User: The target is a group-specific protein from Bacillaceae, possibly just one domain of it, and the binder is a 71-residue minibinder.

Target sequence: MEKEATIKQDILDELQTKWLLTDMKRKIIQTACHLIDDEVYTKKHAVHALMEVVALIEMEEKKIRPDDVRNECVQ

Starting design: SIITLQEFIDTMREVTADYGIDLSNIDIEFVKSELRKAIGKDDVDNIELPPLEKAEVLMKVARNVIDKVLN

This is the structural model for those sequences.
Amino acid sequence: MEKEATIKQDILDELQTKWLLTDMKRKIIQTACHLIDDEVYTKKHAVHALMEVVALIEMEEKKIRPDDVRNECVQ
Amino acid sequence: SIITLQEFIDTMREVTADYGIDLSNIDIEFVKSELRKAIGKDDVDNIELPPLEKAEVLMKVARNVIDKVLN
């Protein structure tokens, strides 16, 4: 019974991560497109947009135990 | 950015399948009803919210959808 609730929470956490990663990816692509196609879009606009993506990444990292996951990706 | 209803359903199916939960025959109208309640809009074919708010809303609806299938 309690194990089923844990499995549901694991599913929901994975779903939340996938949806946030999609938004980060789309923000990066949008920034790249603006740099190519928008005459008034500056390098500073791009830096601010990309730092917003970094902030979203950092918030997701707080939900994942960094020592467990990051150590696996040392290489 | 915008997530479509189809993307939402597809992602739920993909993740739940890894845990042995089959959402292939889910009632799409139930999913829409839950989204309407959570977002407060009638048109849920395209879901546009700030990223963290969107993820929270989608997770809430996904919980209700999964609970319905398991119950």

How does the binder sit?

Advisor: Its first and third helices lie against a helical face of the target. Binder I3, F8, T11 and L58 gather around target W19, while L52 meets target L20, L56 and M59. Binder E7, K54 and D67 form salt bridges with target R26, D23 and K8, respectively. All structures and effects here come from comparing computed models, and none is measured. The baseline is the best design so far, and each candidate is built on it and compared with it.

User: What do the binder substitutions I3Y and T11W together do to binding?

Advisor: Decline, and a large one is predicted. Both original residues touch target W19, and T11 also reaches target L15. The candidate has no reliable placement, so crowding by the aromatic rings is only a guess.

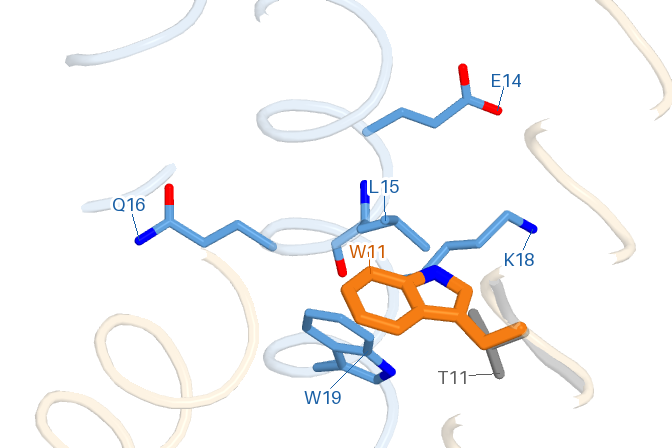
T11W, with the candidate laid onto the earlier pose, shows the old side chain in gray, the new in orange, and target E14, L15, Q16, K18 and W19 in blue. These views use one predicted model apiece and draw its polar contacts as dashes; the text follows the consensus of the predictions, so the two can differ.

User: Would P51S compromise the binder's hold?

Advisor: Unlikely; the hold is predicted to tighten, making this the new baseline. Serine touches target D23 and L56 just as proline does, and binder A62 gains contact with target W19. A more flexible backbone may help the helix settle, though the contacts offer no clear explanation.

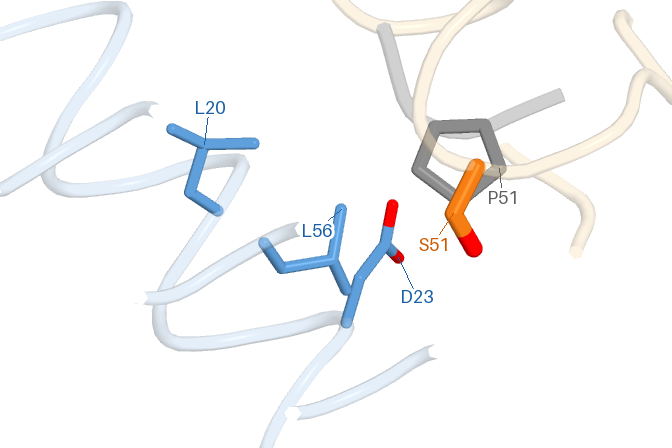
P51S is shown with target L20, D23 and L56.

User: V15T with D67E: good idea or bad?

Advisor: Bad idea by the prediction; binding drops. In the first helix, threonine gives up valine's contact with target I11 and hydrogen-bonds to target K18. E67 keeps the salt bridge to target K8, while binder A62 leaves target W19. Lost nonpolar contact may matter, but neither substitution is isolated.

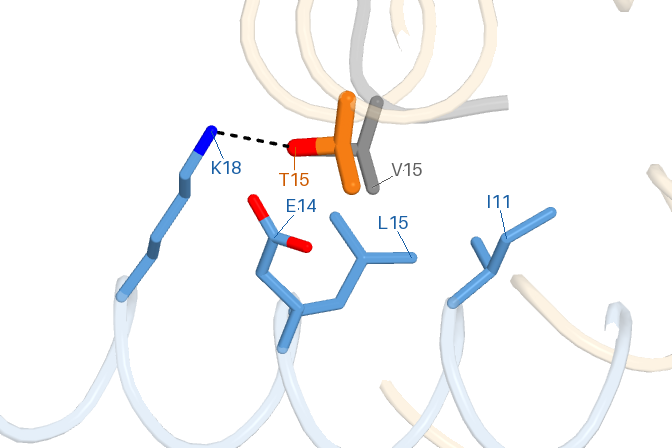
V15T is shown with target I11, E14, L15 and K18.

User: How would you describe the impact of T11V?

Advisor: Negative, most likely. Valine keeps threonine's contact with target W19 and adds target K18, so the contacts don't account for the decline. The shapes are similar, which suggests the hydroxyl matters.

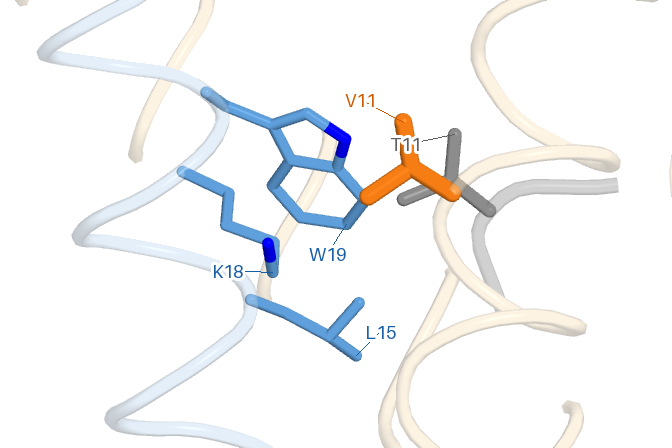
T11V is shown with target L15, K18 and W19.

User: A verdict on V15T with M59P?

Advisor: Unchanged, or nearly so in the prediction, and the baseline stays. T15 again trades target I11 for a hydrogen bond to target K18. In the third helix, proline keeps methionine's contacts with target Q16 and W19 but loses L12 and L15. Binder A55 gains a backbone hydrogen bond to target Q16, so gains and losses may cancel.

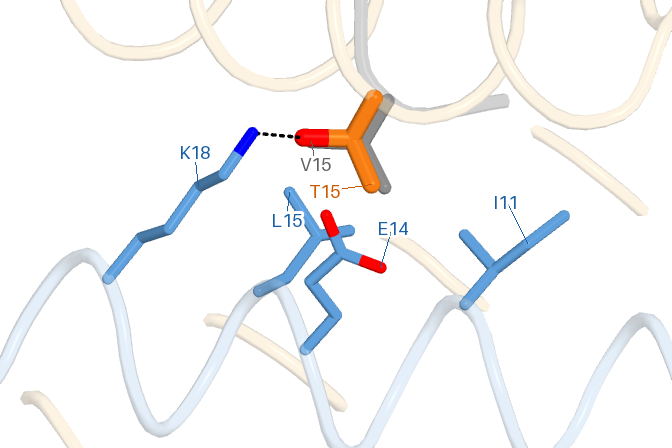
V15T is shown with target I11, E14, L15 and K18.

User: Would V15T with L52V weaken the hold?

Advisor: Unlikely; the modelled hold tightens, and both substitutions enter the baseline. This time T15 bonds to target K18 while keeping target I11. The shorter V52 moves from target L56 and M59 to target A55, and neighboring binder S51 gains hydrogen bonds to target E52. Those new polar contacts plausibly help, though the credit belongs to the pair.

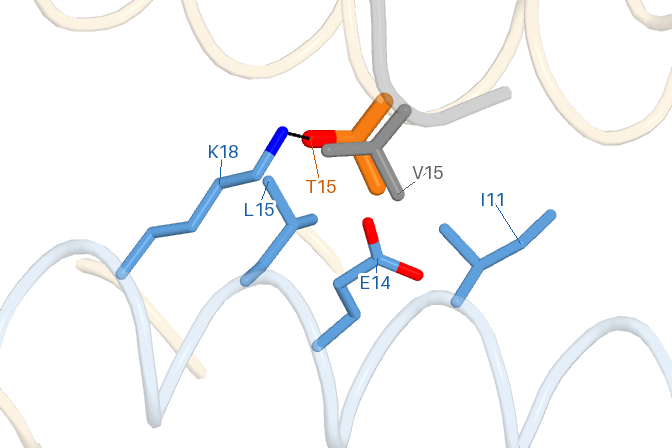
V15T is shown with target I11, E14, L15 and K18.

User: Is T11L with T15Y a good idea?

Advisor: Bad idea; predicted binding falls sharply, and no dependable pose emerges. T11 rests against target W19, and T15 fits among target I11, E14, L15 and K18. Larger side chains may overfill this face of the helix, and tyrosine probably cannot reproduce the bond to K18.

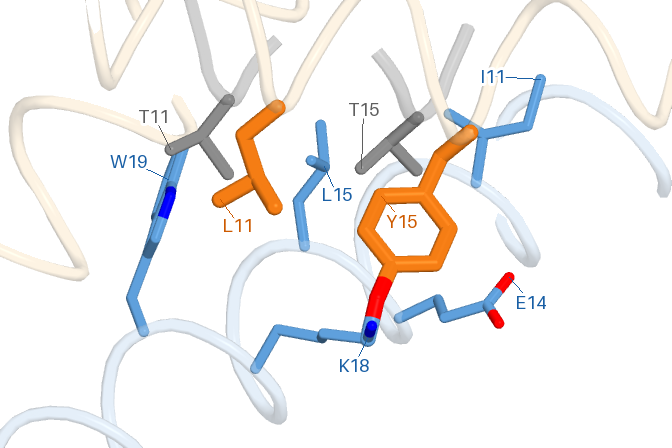
T15Y and T11L are shown with target I11, E14, L15, K18 and W19.

User: What is the impact of M59P alone?

Advisor: Negative, most likely. Proline again reaches target Q16 and W19 but falls short of L12 and L15. Binder S51 also exchanges its hydrogen bonds to target E52 for one to target D23. In this pose, little seems to compensate for methionine's lost reach.

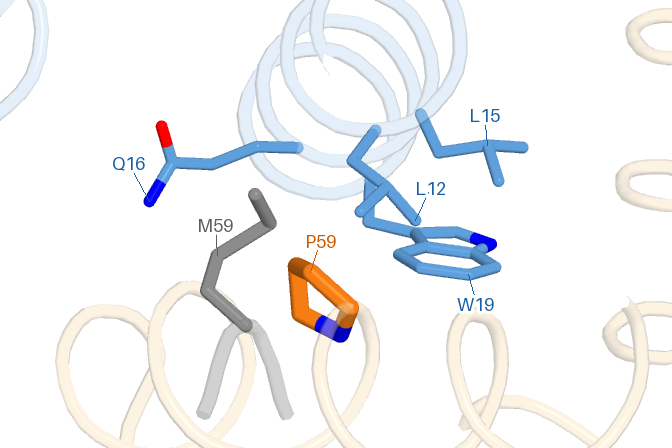
M59P is shown with target L12, L15, Q16 and W19.

User: And D67E alone?

Advisor: Decline, predicted to be steep. Glutamate preserves the salt bridge to target K8, yet binder S51, at the far end of the helix, loses target E52 altogether. The longer side chain may nudge the whole helix, but the local contacts don't explain so large a drop.

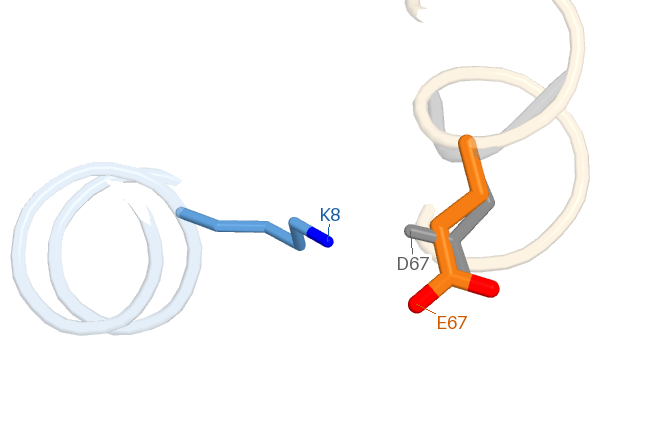
D67E is shown with target K8, with the old binder laid onto the new pose.

User: Would A55V with M59T loosen the hold?

Advisor: Yes, the prediction is a looser hold. Binder A55 touches only target M59, and valine adds target Q16, W19 and L20. Threonine, however, only grazes target L12, Q16 and W19, where methionine makes firm contact. Both newcomers are beta-branched, which helices tend to disfavor, and that may contribute.

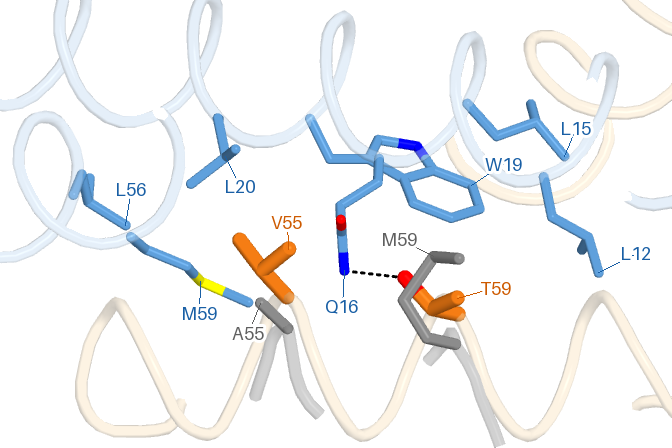
A55V and M59T are shown with target L12, L15, Q16, W19, L20, L56 and M59.

User: M59P and D67E together: good idea or bad?

Advisor: Good idea; predicted affinity rises, and the pair joins the baseline. The binder shifts, placing P59 against target Q16, W19 and L20, while E67 leaves its salt bridge with target K8 to lie against L12. Binder S1 switches its hydrogen bond from target D23 to E52, and T11 reaches target T22. Each substitution alone harms the same baseline, so the benefit appears to depend on a pose they reach together.

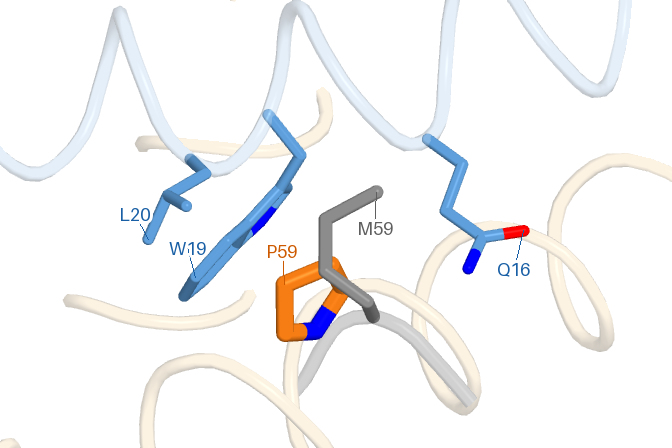
M59P is shown with target Q16, W19 and L20, with the old binder laid onto the new pose.

User: How would you describe the impact of E48D with E56K?

Advisor: Positive, most likely, and both are carried forward. Neither acid at binder position 48 makes lasting contact, and K56 gives up glutamate's contact with target M59. Elsewhere, binder S51 gains target L56 and binder K60 gains target Q16. The effect looks indirect, perhaps through charge or helix positioning.

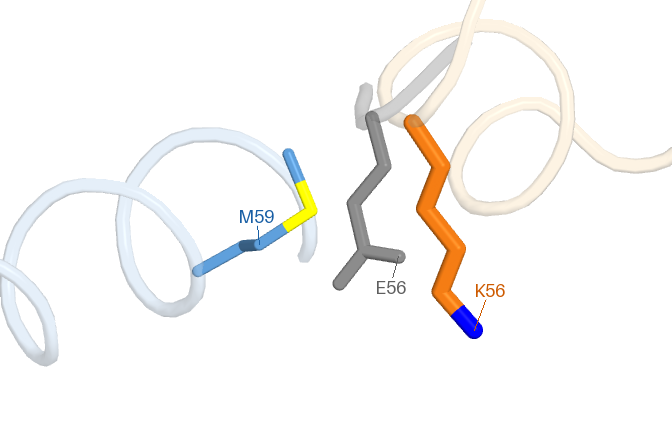
E56K is shown with target M59.

User: Your a verdict on I21N with P59F?

Advisor: Decline, a severe one in the prediction, with no trustworthy placement. Binder I21, in a loop, only brushes target L15, whereas P59 nestles against target Q16, W19 and L20. Phenylalanine may be too bulky there, or asparagine may unsettle the loop.

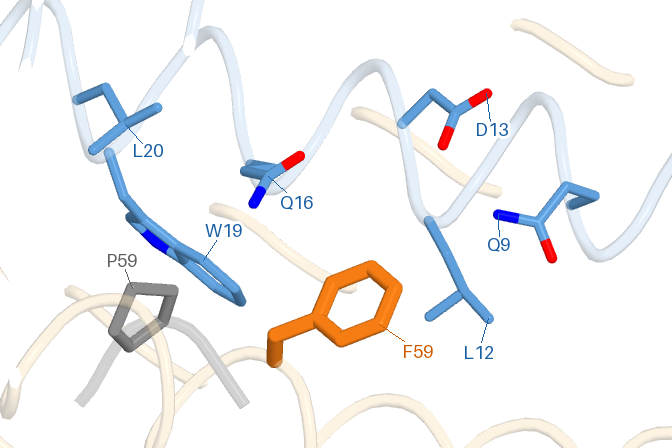
P59F is shown with target Q9, L12, D13, Q16, W19 and L20.

User: Would E14N with A55L compromise the hold?

Advisor: Yes, the predicted loss is large. Binder E14 forms salt bridges with target K25 and R26, which neutral asparagine cannot replace. L55 keeps target L20, drops target M59 and adds Q16 and W19, but the pose shifts and binder T11 loses target T22 and D23. Both lost charge and added bulk are plausible causes.

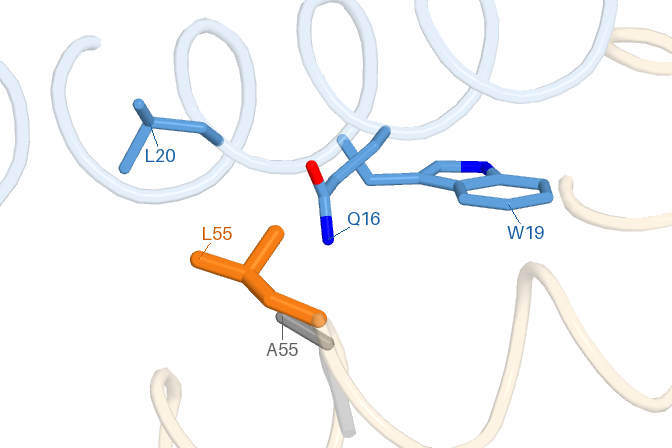
A55L is shown with target Q16, W19 and L20, with the old binder laid onto the new pose.

User: Good or bad idea: L58M with P59L?

Advisor: Bad idea; binding is expected to drop. M58 keeps leucine's contact with target W19, while L59 trades target L20 for L15. The binder moves, separating its I3 from target W19 and its T11 from target T22. This fits the idea that proline helps maintain the baseline pose.

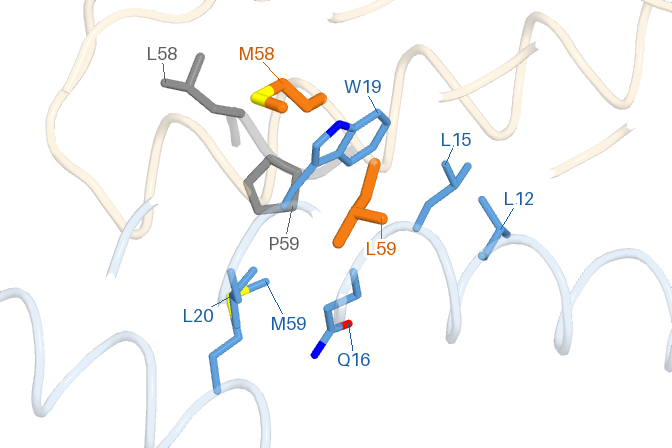
P59L and L58M are shown with target L12, L15, Q16, W19, L20 and M59.

User: What impact do A55S and E67S have together?

Advisor: Negative, most likely. Alanine sits against target L20 and M59, whereas the more polar serine merely skims them. S67 still touches target L12 but lacks the hydrogen bond that glutamate makes to target Q9 in this baseline. Either loss could contribute.

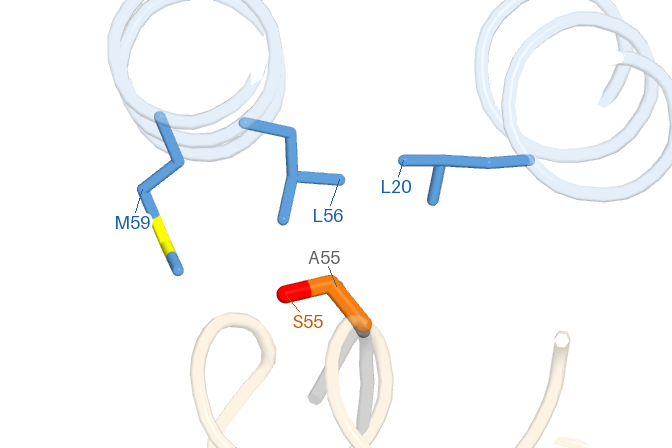
A55S is shown with target L20, L56 and M59.

User: Sum up Y19R with P59S.

Advisor: Decline, predicted to be large. The loop tyrosine covers target I11, E14 and L15 and hydrogen-bonds to that glutamate. Arginine makes a salt bridge there but loses L15. S59 has only faint contact with target Q16 and W19, loses L20, and the pose shifts. The new charge pair apparently cannot offset the thinner packing.

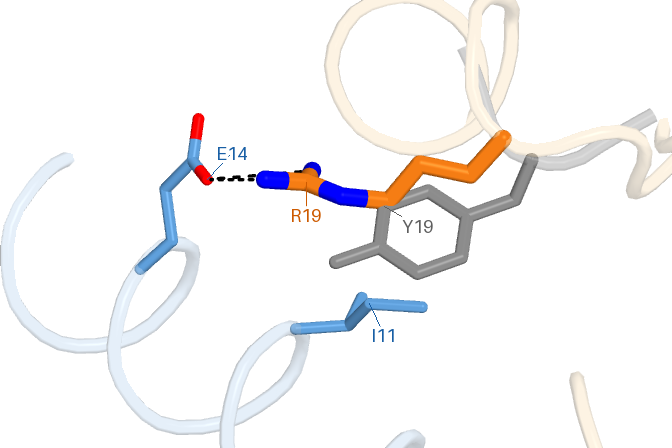
Y19R is shown with target I11 and E14, with the old binder laid onto the new pose.

User: Would T15V weaken the hold?

Advisor: Yes, the modelled hold weakens. In the current pose, T15 hydrogen-bonds to target T22, makes a backbone hydrogen bond with target K18 and touches target W19. Valine stays beside K18 and T22 but loses the bonds and W19. With the shape nearly unchanged, the hydroxyl is the likely difference.

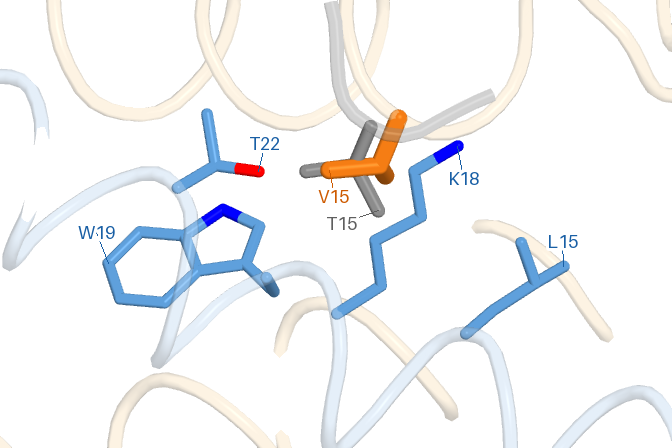
T15V is shown with target L15, K18, W19 and T22.

User: Which design is best overall?

Advisor: The baseline carrying V15T, E48D, P51S, L52V, E56K, M59P and D67E. It is predicted to bind far better than the start, with a confidently modelled interface.

Final design: SIITLQEFIDTMRETTADYGIDLSNIDIEFVKSELRKAIGKDDVDNIDLPSVEKAKVLPKVARNVIEKVLN

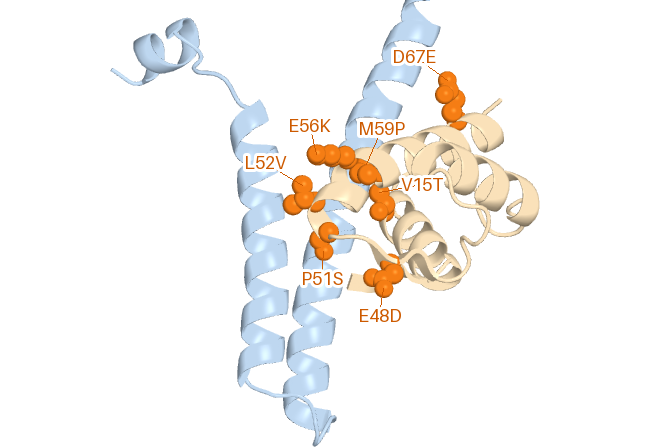
The final complex is shown with the target in pale blue, the binder in pale orange and side chains differing from the start as orange spheres.

User: What does this target want from a binder?

Advisor: The predictions favor a close, mostly nonpolar fit around target W19, supplied by binder I3, F8, L58, P59 and A62. Beside target L20, they favor compact nonpolar residues, alanine at binder position 55 and proline at 59, with the proline helping only in partnership with E67. Binder Y19 and I66 extend the cover over target I11, L12 and L15.

Around that center, they favor small hydroxyl-bearing side chains: threonine at binder positions 11 and 15 near target T22, and serine at 51 near target E52. Charged residues complete the rim, with binder E14 facing target K25 and R26, R63 pairing with target D13, and E67 bonding to target Q9.

Candidates fare worse when they add bulk at binder positions 11, 15, 55 or 59, put serine or threonine at 55 or 59, or replace E14 or Y19, although that evidence comes from paired substitutions. Swapping either threonine for valine is unfavorable on its own. Since a substitution's predicted effect can reverse with its partners, each is best judged in the pose the whole binder adopts.